Fitting a nanobody to a helical protein surface

A helical surface that mixes oily side chains with acids, bases and amides poses a chemical problem: a binder must cover the oily parts without stranding polar groups away from water. Here that surface belongs to a hemerythrin-like domain-containing protein from Ignavibacteriota.

Target sequence: MQFLEWNDTYNIGVKEIDNQHRGLFDIISKLFTSRMVEPDGKYFFLTLNKFAEYAQVHFSTEERYMQEAQYPKFEEHQREHNLFIAQVLQYVREVQNKKPDIENKTLVFLKEWYLAHILGTDRDLEIFFKTKGFK

Starting nanobody: DVQLVESGGGLVQAGGSLGLSCAASGTISRILAMGWYRQAPGKQREMVATSFGGGRTLYADSAKGRFTISRDNAKNTVYLQMNSLKPEDTAVYYCNYFAIDPDDRLEDYWGQGTQVTVSS

Backbone model:
């Protein structure tokens, strides 16, 4: 059963951002498979920490491009990023505390947020970047 | 060991201002977030403001526009400037440092809290 399948239509046309979107996708897929490799949850926890760190780097990259382009919805988009980071860090805390069913909740949240962000908020960004010639 | 010491609380009139500070004693490795939470009597602890790495900030809706979080990384200190205070802001305010040590272990440090009381 496929948890999350990459689609090239997820690319927004800015190479650095597109590479990082693929990187986030790969880490989410690794989180999904990690539960089958190491049932005590140590590998899942370490991978989630790496996800949290990479996501912050990626959002900073996106935001740099938004600022360079003077993207009019920058503050709204940045708030969405910050709310996501706060929720991911809360999941890191709960995974460490071994809350019941937390790995499933984390995976569902990450999958749903990731697809909604790429297919929604980042589409607005893609359209705007094309008017500015960003690649 | 890391200990957090909050200061700056007290009694203030509605419409007034207070500045809180929280200094970490000891060495904190990789800080993911520094923030302020509050707990009013009979209520659950709630986030007020969080400062993430790279200068990112997040505010609760009740604090946005009135409160400002800032930090001094050289001093391992986080600040909360609270303006236009209301009686509803009365609570014990806690600072929180959320970090990962060199062995990739999560460290979640909390202060003992400082009382803020806003009189009408």
């Amino acid at each position: 059963m496929q948890f999350l399948e990459w689609n090239d239509t997820y690319n927004i046309g800015v190479k650095e951002i597109d590479n990082q979107h693929r990187g986030l996708f790969d880490i989410i897929s690794k989180l999904f498979t990690s539960r089958m490799v190491e049932p005590d949850g140590k590998y899942f926890f370490l991978t989630l920490n790496k996800f949290a760190e990479y996501a912050q780097v990626h959002f900073s990259t996106e935001e740099r491009y938004m600022q360079e382009a003077q993207y009019p919805k920058f503050e709204e988009h940045q708030r969405e990023h910050n709310l996501f980071i706060a929720q991911v860090l809360q999941y890191v805390r709960e995974v460490q505390n071994k809350k019941p069913d937390i790995e499933n909740k984390t995976l569902v949240f990450l999958k749903e947020w990731y697809l909604a962000h790429i297919l929604g908020t980042d589409r607005d960004l893609e359209i705007f970047f094309k008017t500015k010639g960003f690649k | 060991d890391v200990q957090l010491v909050e200061s700056g609380g007290g009694l203030v009139q509605a419409g007034g201002s207070l500045g809180l500070s929280c200094a970490a004693s000891g060495t904190i490795s990789r800080i993911l977030a520094m923030g302020w939470y509050r707990q009013a009597p009979g209520k659950q602890r709630e986030m007020v403001a969080t400062s993430f790495g790279g200068g990112r900030t997040l505010y609760a809706d009740s604090a946005k526009g009135r409160f400002t979080i800032s930090r001094d990384n050289a001093k391992n200190t986080v600040y909360l400037q609270m303006n236009s205070l209301k009686p509803e802001d009365t609570a014990v305010y806690y600072c929180n440092y959320f970090a990962i040590d060199p062995d990739d272990r999560l460290e979640d440090y909390w202060g003992q809290g400082t009382q803020v009381t806003v009189s009408s």

The structures are computed, and every verdict rests on prediction rather than measured affinity. Numbering runs sequentially along each chain, not by an antibody scheme. Each variant carries one substitution in the nanobody and is compared with the parent, the best design so far.

In CDR1, the first binding loop, L32 rests against the target's L89. How does L32K affect recognition of the target? Predicted recognition improves, and this variant becomes the parent. K32 forms a salt bridge with target E53, and this pairing of opposite charges probably explains the gain. Meanwhile, binder R56 trades its contacts with target F59 for one with I85.

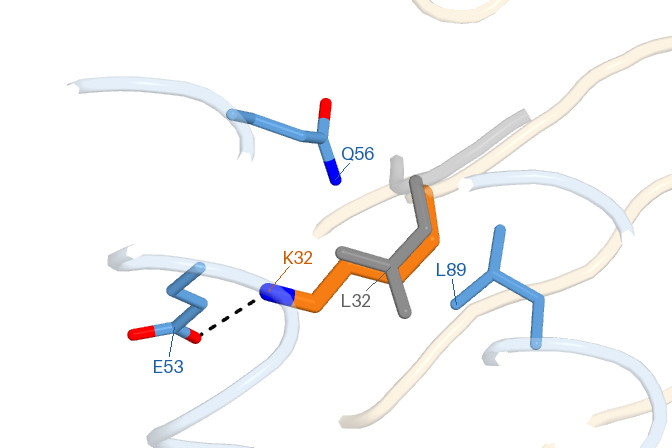
L32K beside target E53, Q56 and L89, with the old side chain gray, the new one orange and target residues blue. These views use one predicted model apiece and draw its polar contacts as dashes; only those that persist from model to model count as bonds in the text.

In CDR2, L58 lies against target N82 and L83. True or false: L58G strengthens predicted binding. False; it becomes far weaker, and no reliable binding arrangement emerges. Glycine removes the side chain and loosens the backbone, either of which could undermine this patch.

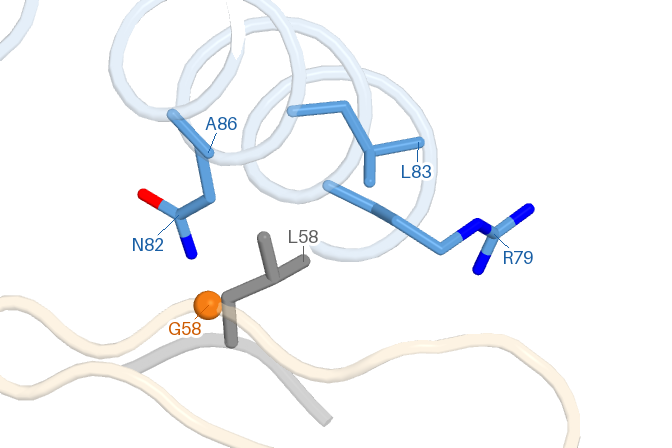
L58G with target R79, N82, L83 and A86.

In CDR3, F98 covers target L89, V92 and R93. Does F98R leave binding unchanged? No, predicted binding drops sharply, and the complex cannot be modelled with confidence. Arginine probably suffers from bringing a positive charge onto oily residues and close to R93.

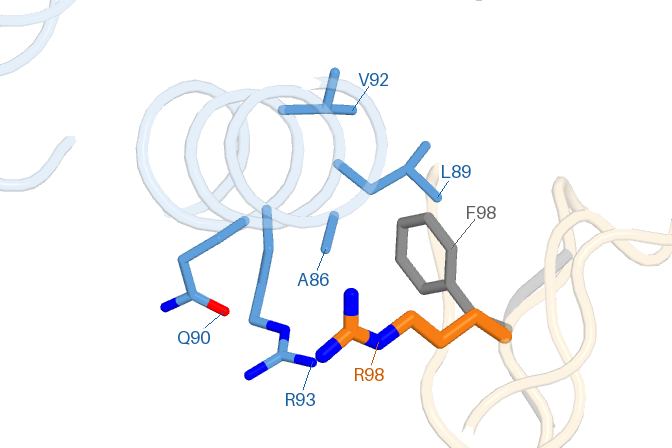
F98R with target A86, L89, Q90, V92 and R93.

Y59 in CDR2 hydrogen-bonds to target R79 through its backbone. Is the Y59L variant a stronger binder than the parent? Yes, it is predicted to be stronger, and it becomes the parent, carrying K32 along. Leucine keeps the same backbone bond, so the contacts do not explain the gain.

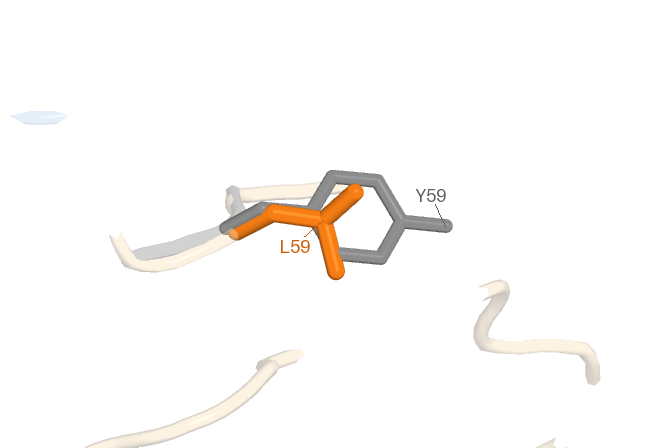
Y59L, with no target residue near enough to be drawn.

I100 in CDR3 sits against target N49. Up, down or flat: where does I100L take predicted binding? Down. Leucine only grazes N49. The two side chains are equal in size, so isoleucine's branch near the backbone may suit the local shape better.

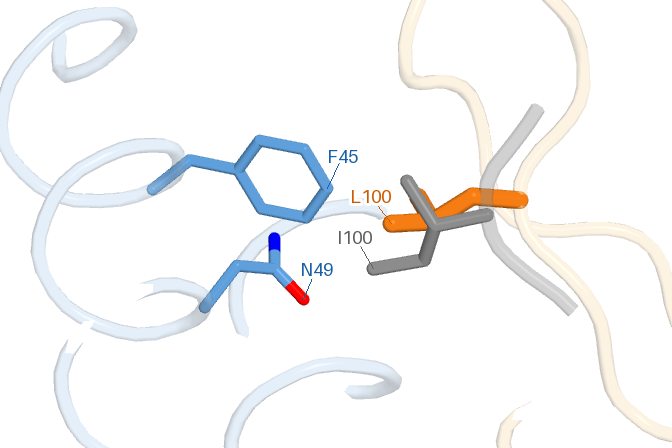
I100L with target F45 and N49.

Binder L58 still contacts target N82 and L83. Would the L58D variant bind more weakly than the parent, or more strongly? Far more weakly, the prediction says. Aspartate meets target A86 instead. Binder R30 gains a salt bridge with target E53, but binder L59 and D61 lose their bonds to target R79, and binder R56 leaves target I85. A short, charged side chain seems a poor replacement for an oily one here.

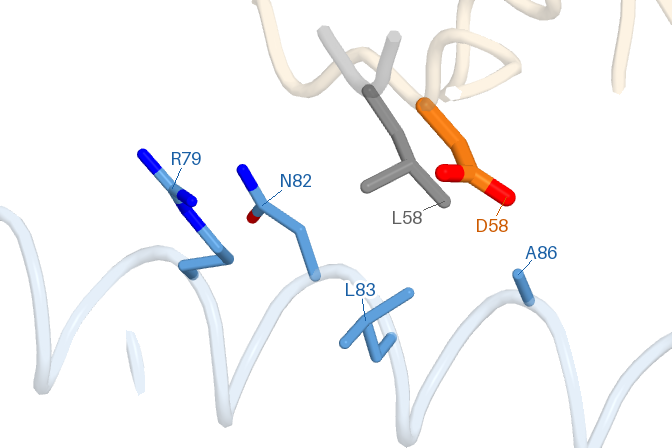
L58D with target R79, N82, L83 and A86.

R56 in CDR2 forms a salt bridge with target E63, hydrogen-bonds to S60 and N82, and leans on N82 and I85. What does R56F do to recognition? Predicted recognition suffers badly, with no dependable placement on the target. A phenyl ring offers bulk but neither charge nor hydrogen-bond donors, which likely leaves those polar partners unsatisfied.

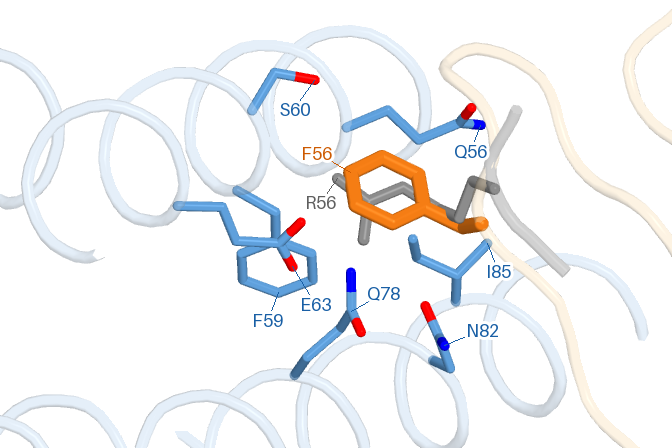
R56F with target Q56, F59, S60, E63, Q78, N82 and I85.

Binder K32 pairs with target E53. True or false: K32N strengthens predicted binding. False; it is much weaker, and the model settles on no trustworthy complex. Leucine is tolerated here, so lost charge cannot be the whole story. Asparagine probably offers neither lysine's salt bridge nor leucine's oily contact with target L89.

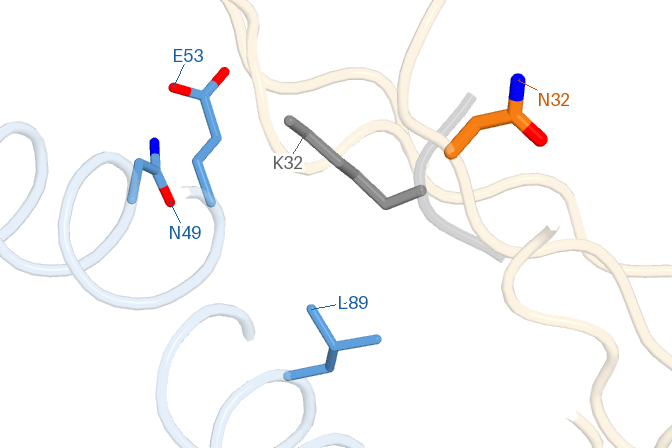
K32N with target N49, E53 and L89.

L106 in CDR3 contacts target F45, V92 and Q96. Does L106A leave binding unchanged? No, predicted binding goes up, and this variant becomes the parent, retaining K32 and L59. Alanine still meets F45, and its backbone hydrogen-bonds to Q96. The loop may sit more favorably for that bond, offsetting the lost side-chain contact.

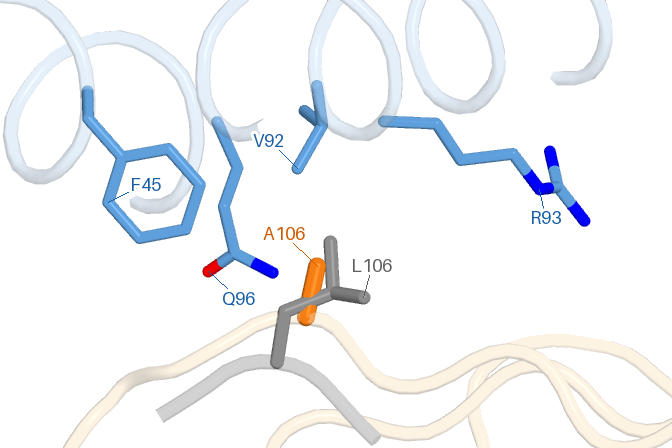
L106A with target F45, V92, R93 and Q96.

Binder R56 continues to engage target S60, E63, N82 and I85. Is the R56S variant a stronger binder than the parent? No, it is predicted to be weaker. Serine keeps a hydrogen bond to N82, and binder F52 gains contact with that residue. The other links disappear, presumably because serine is short and uncharged.

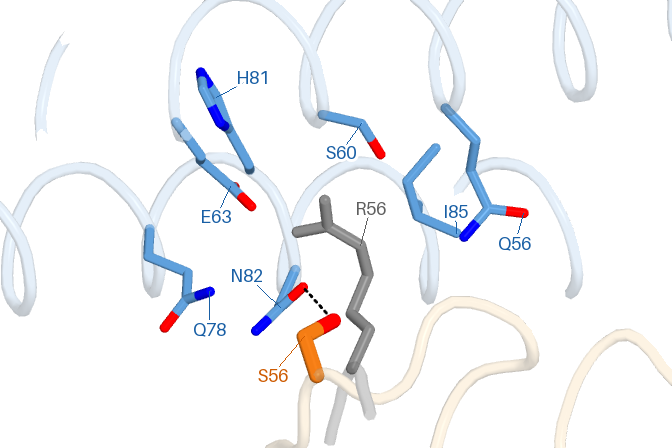
R56S with target Q56, S60, E63, Q78, H81, N82 and I85.

R105 in CDR3 only brushes target F45 and Q96. Up, down or flat: what does R105L do to predicted binding? Down. Leucine settles against Q96, so the contacts give no clear reason for the decline. Arginine may simply suit a position at the watery edge of the interface.

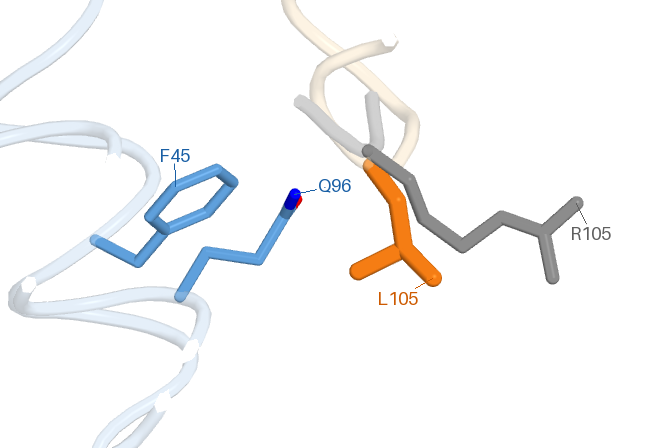
R105L with target F45 and Q96.

Binder L58 sits on target N82 and L83. Would the L58Y variant bind more weakly than the parent, or more strongly? More weakly, by prediction. Tyrosine keeps both contacts and also lies against target R79, hydrogen-bonding to it, while binder M47 meets target A86. Preserving the packing may be why it fares better than glycine or aspartate, but leucine's shape apparently fits best.

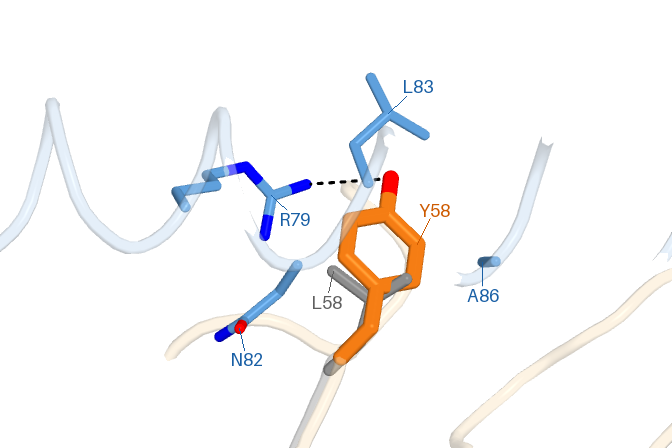
L58Y with target R79, N82, L83 and A86.

Binder F98 spans target L89, V92 and R93. How does F98L affect recognition? Predicted recognition looks essentially the same, and the parent is kept. Leucine holds L89 and R93 but gives up V92, and binder K32 loses a contact with L89 that it makes in this parent. Given the arginine result, oily character seems to matter more here than an aromatic ring.

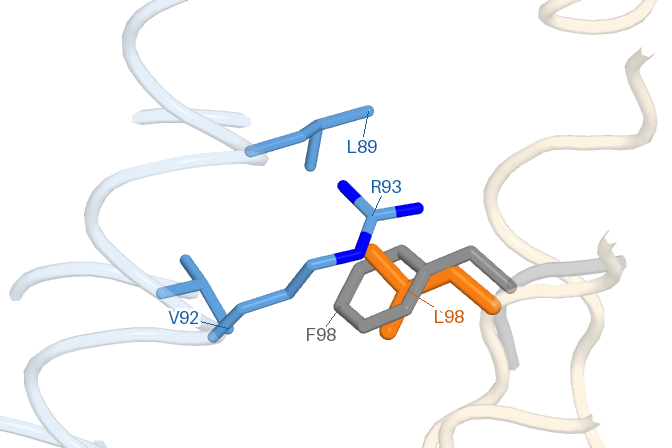
F98L with target L89, V92 and R93.

Binder R105 makes only glancing contact with target F45 and Q96. True or false: R105H strengthens predicted binding. False; it gets weaker. Histidine just skims Q96, and binder R30 gains a salt bridge with target E53. Like leucine, histidine is shorter than arginine and mostly uncharged, so length or charge may count, though the contacts do not show how.

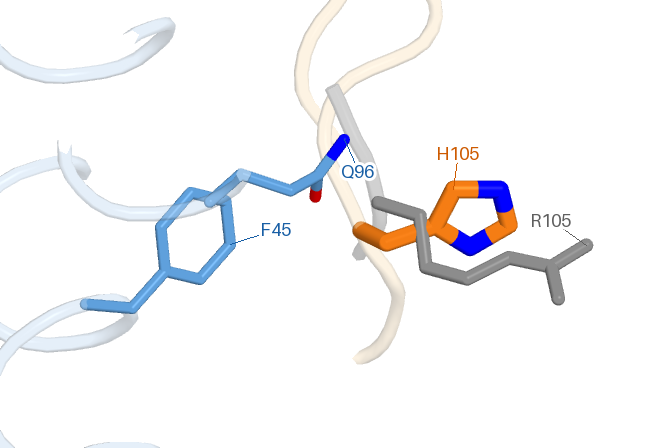
R105H with target F45 and Q96.

Binder A106 touches target F45 and bonds to Q96 through its backbone. Does A106W leave binding unchanged? Yes, predicted binding is about the same, so alanine stays. Tryptophan keeps both interactions, reaches target N49, L89 and V92, and hydrogen-bonds to N49, while binder K32 slips off L89. Smallness is evidently not required, and the backbone bond shared by alanine and tryptophan may matter more than size.

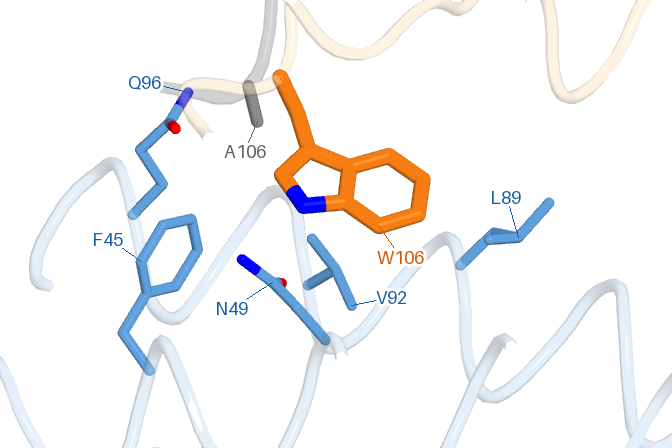
A106W with target F45, N49, L89, V92 and Q96.

In the current parent, binder I100 lightly touches target N49 and V92. Is the I100W variant a stronger binder? No, the model predicts a weaker one. Tryptophan lies against target N49 and A52 and hydrogen-bonds to N49, and binder R30 pairs with target E53. However, binder K32 loses target L89 and binder D104 loses target L46. The ring may disturb its neighbors, again suggesting that isoleucine's shape suits this spot.

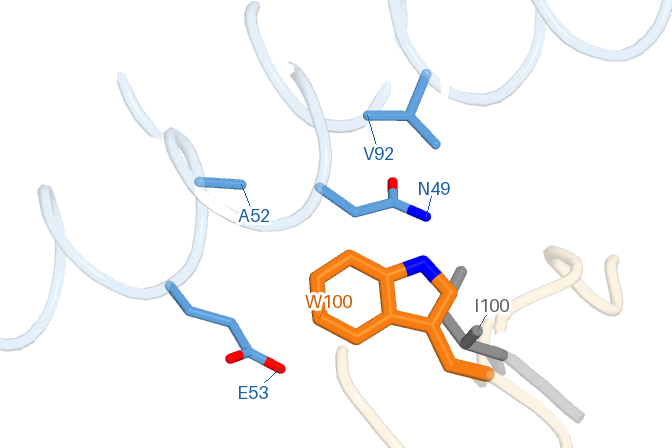
I100W with target N49, A52, E53 and V92.

Binder R56 links target S60, E63, N82 and I85. Up, down or flat: where does R56Q take predicted binding? Steeply down, with no convincing model of the complex. Glutamine can donate hydrogen bonds but cannot form a salt bridge with E63. Serine also lacks charge, and why it loses less is unclear.

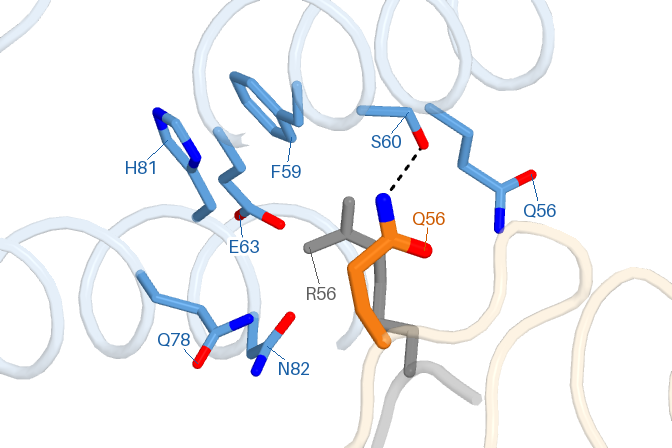
R56Q with target Q56, F59, S60, E63, Q78, H81 and N82.

Besides its polar bonds to target S60, E63 and N82, binder R56 rests against I85. Would the R56L variant bind more weakly than the parent, or more strongly? The prediction is far weaker binding. The nanobody shifts, leaving leucine just within reach of target A86. Binder I31 meets target Q56 and L89, and binder Y37 hydrogen-bonds to target R93, but binder K32 loses target E53 and L89, and binder F52 loses target I85. Arginine's polar network probably helps fix the whole orientation.

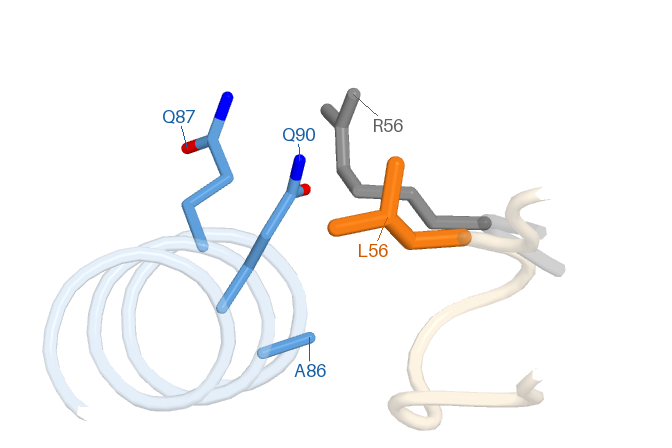
R56L with target A86, Q87 and Q90, the old binder overlaid on the new pose.

The best design combines L32K, Y59L and L106A. Its predicted binding is far better than that of the starting nanobody, and confidence in its modelled interface is moderate.

Best design: DVQLVESGGGLVQAGGSLGLSCAASGTISRIKAMGWYRQAPGKQREMVATSFGGGRTLLADSAKGRFTISRDNAKNTVYLQMNSLKPEDTAVYYCNYFAIDPDDRAEDYWGQGTQVTVSS

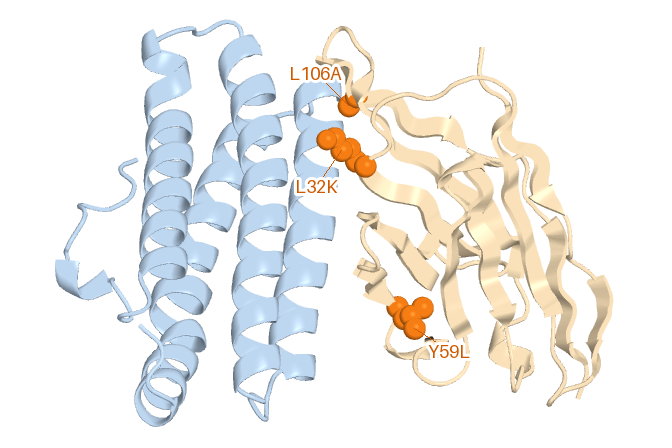
The whole complex, with the target pale blue, the binder pale orange and side chains that differ from the start as orange spheres.

For this target, the predictions favor oily side chains over the oily patches, flanked by well-placed charges. In the binder, that means arginine at 56 for target E63, S60 and N82, lysine at 32 for target E53, leucine at 58 against target N82 and L83, and phenylalanine or leucine at 98 over target L89. Binder F52 covers target I85, A86 and L89, while binder D61 and D108 pair with target R79 and R93 respectively, though these positions are untested by substitution.

Around that core, the predictions prefer leucine at 59, isoleucine at 100, arginine at 105, and alanine or tryptophan at 106 with a backbone bond to target Q96. They argue against replacing binder R56, putting asparagine at 32, placing glycine, aspartate or tyrosine at 58, or introducing arginine at 98. Bulk that merely adds contacts brings no predicted gain at 58, 100 or 106.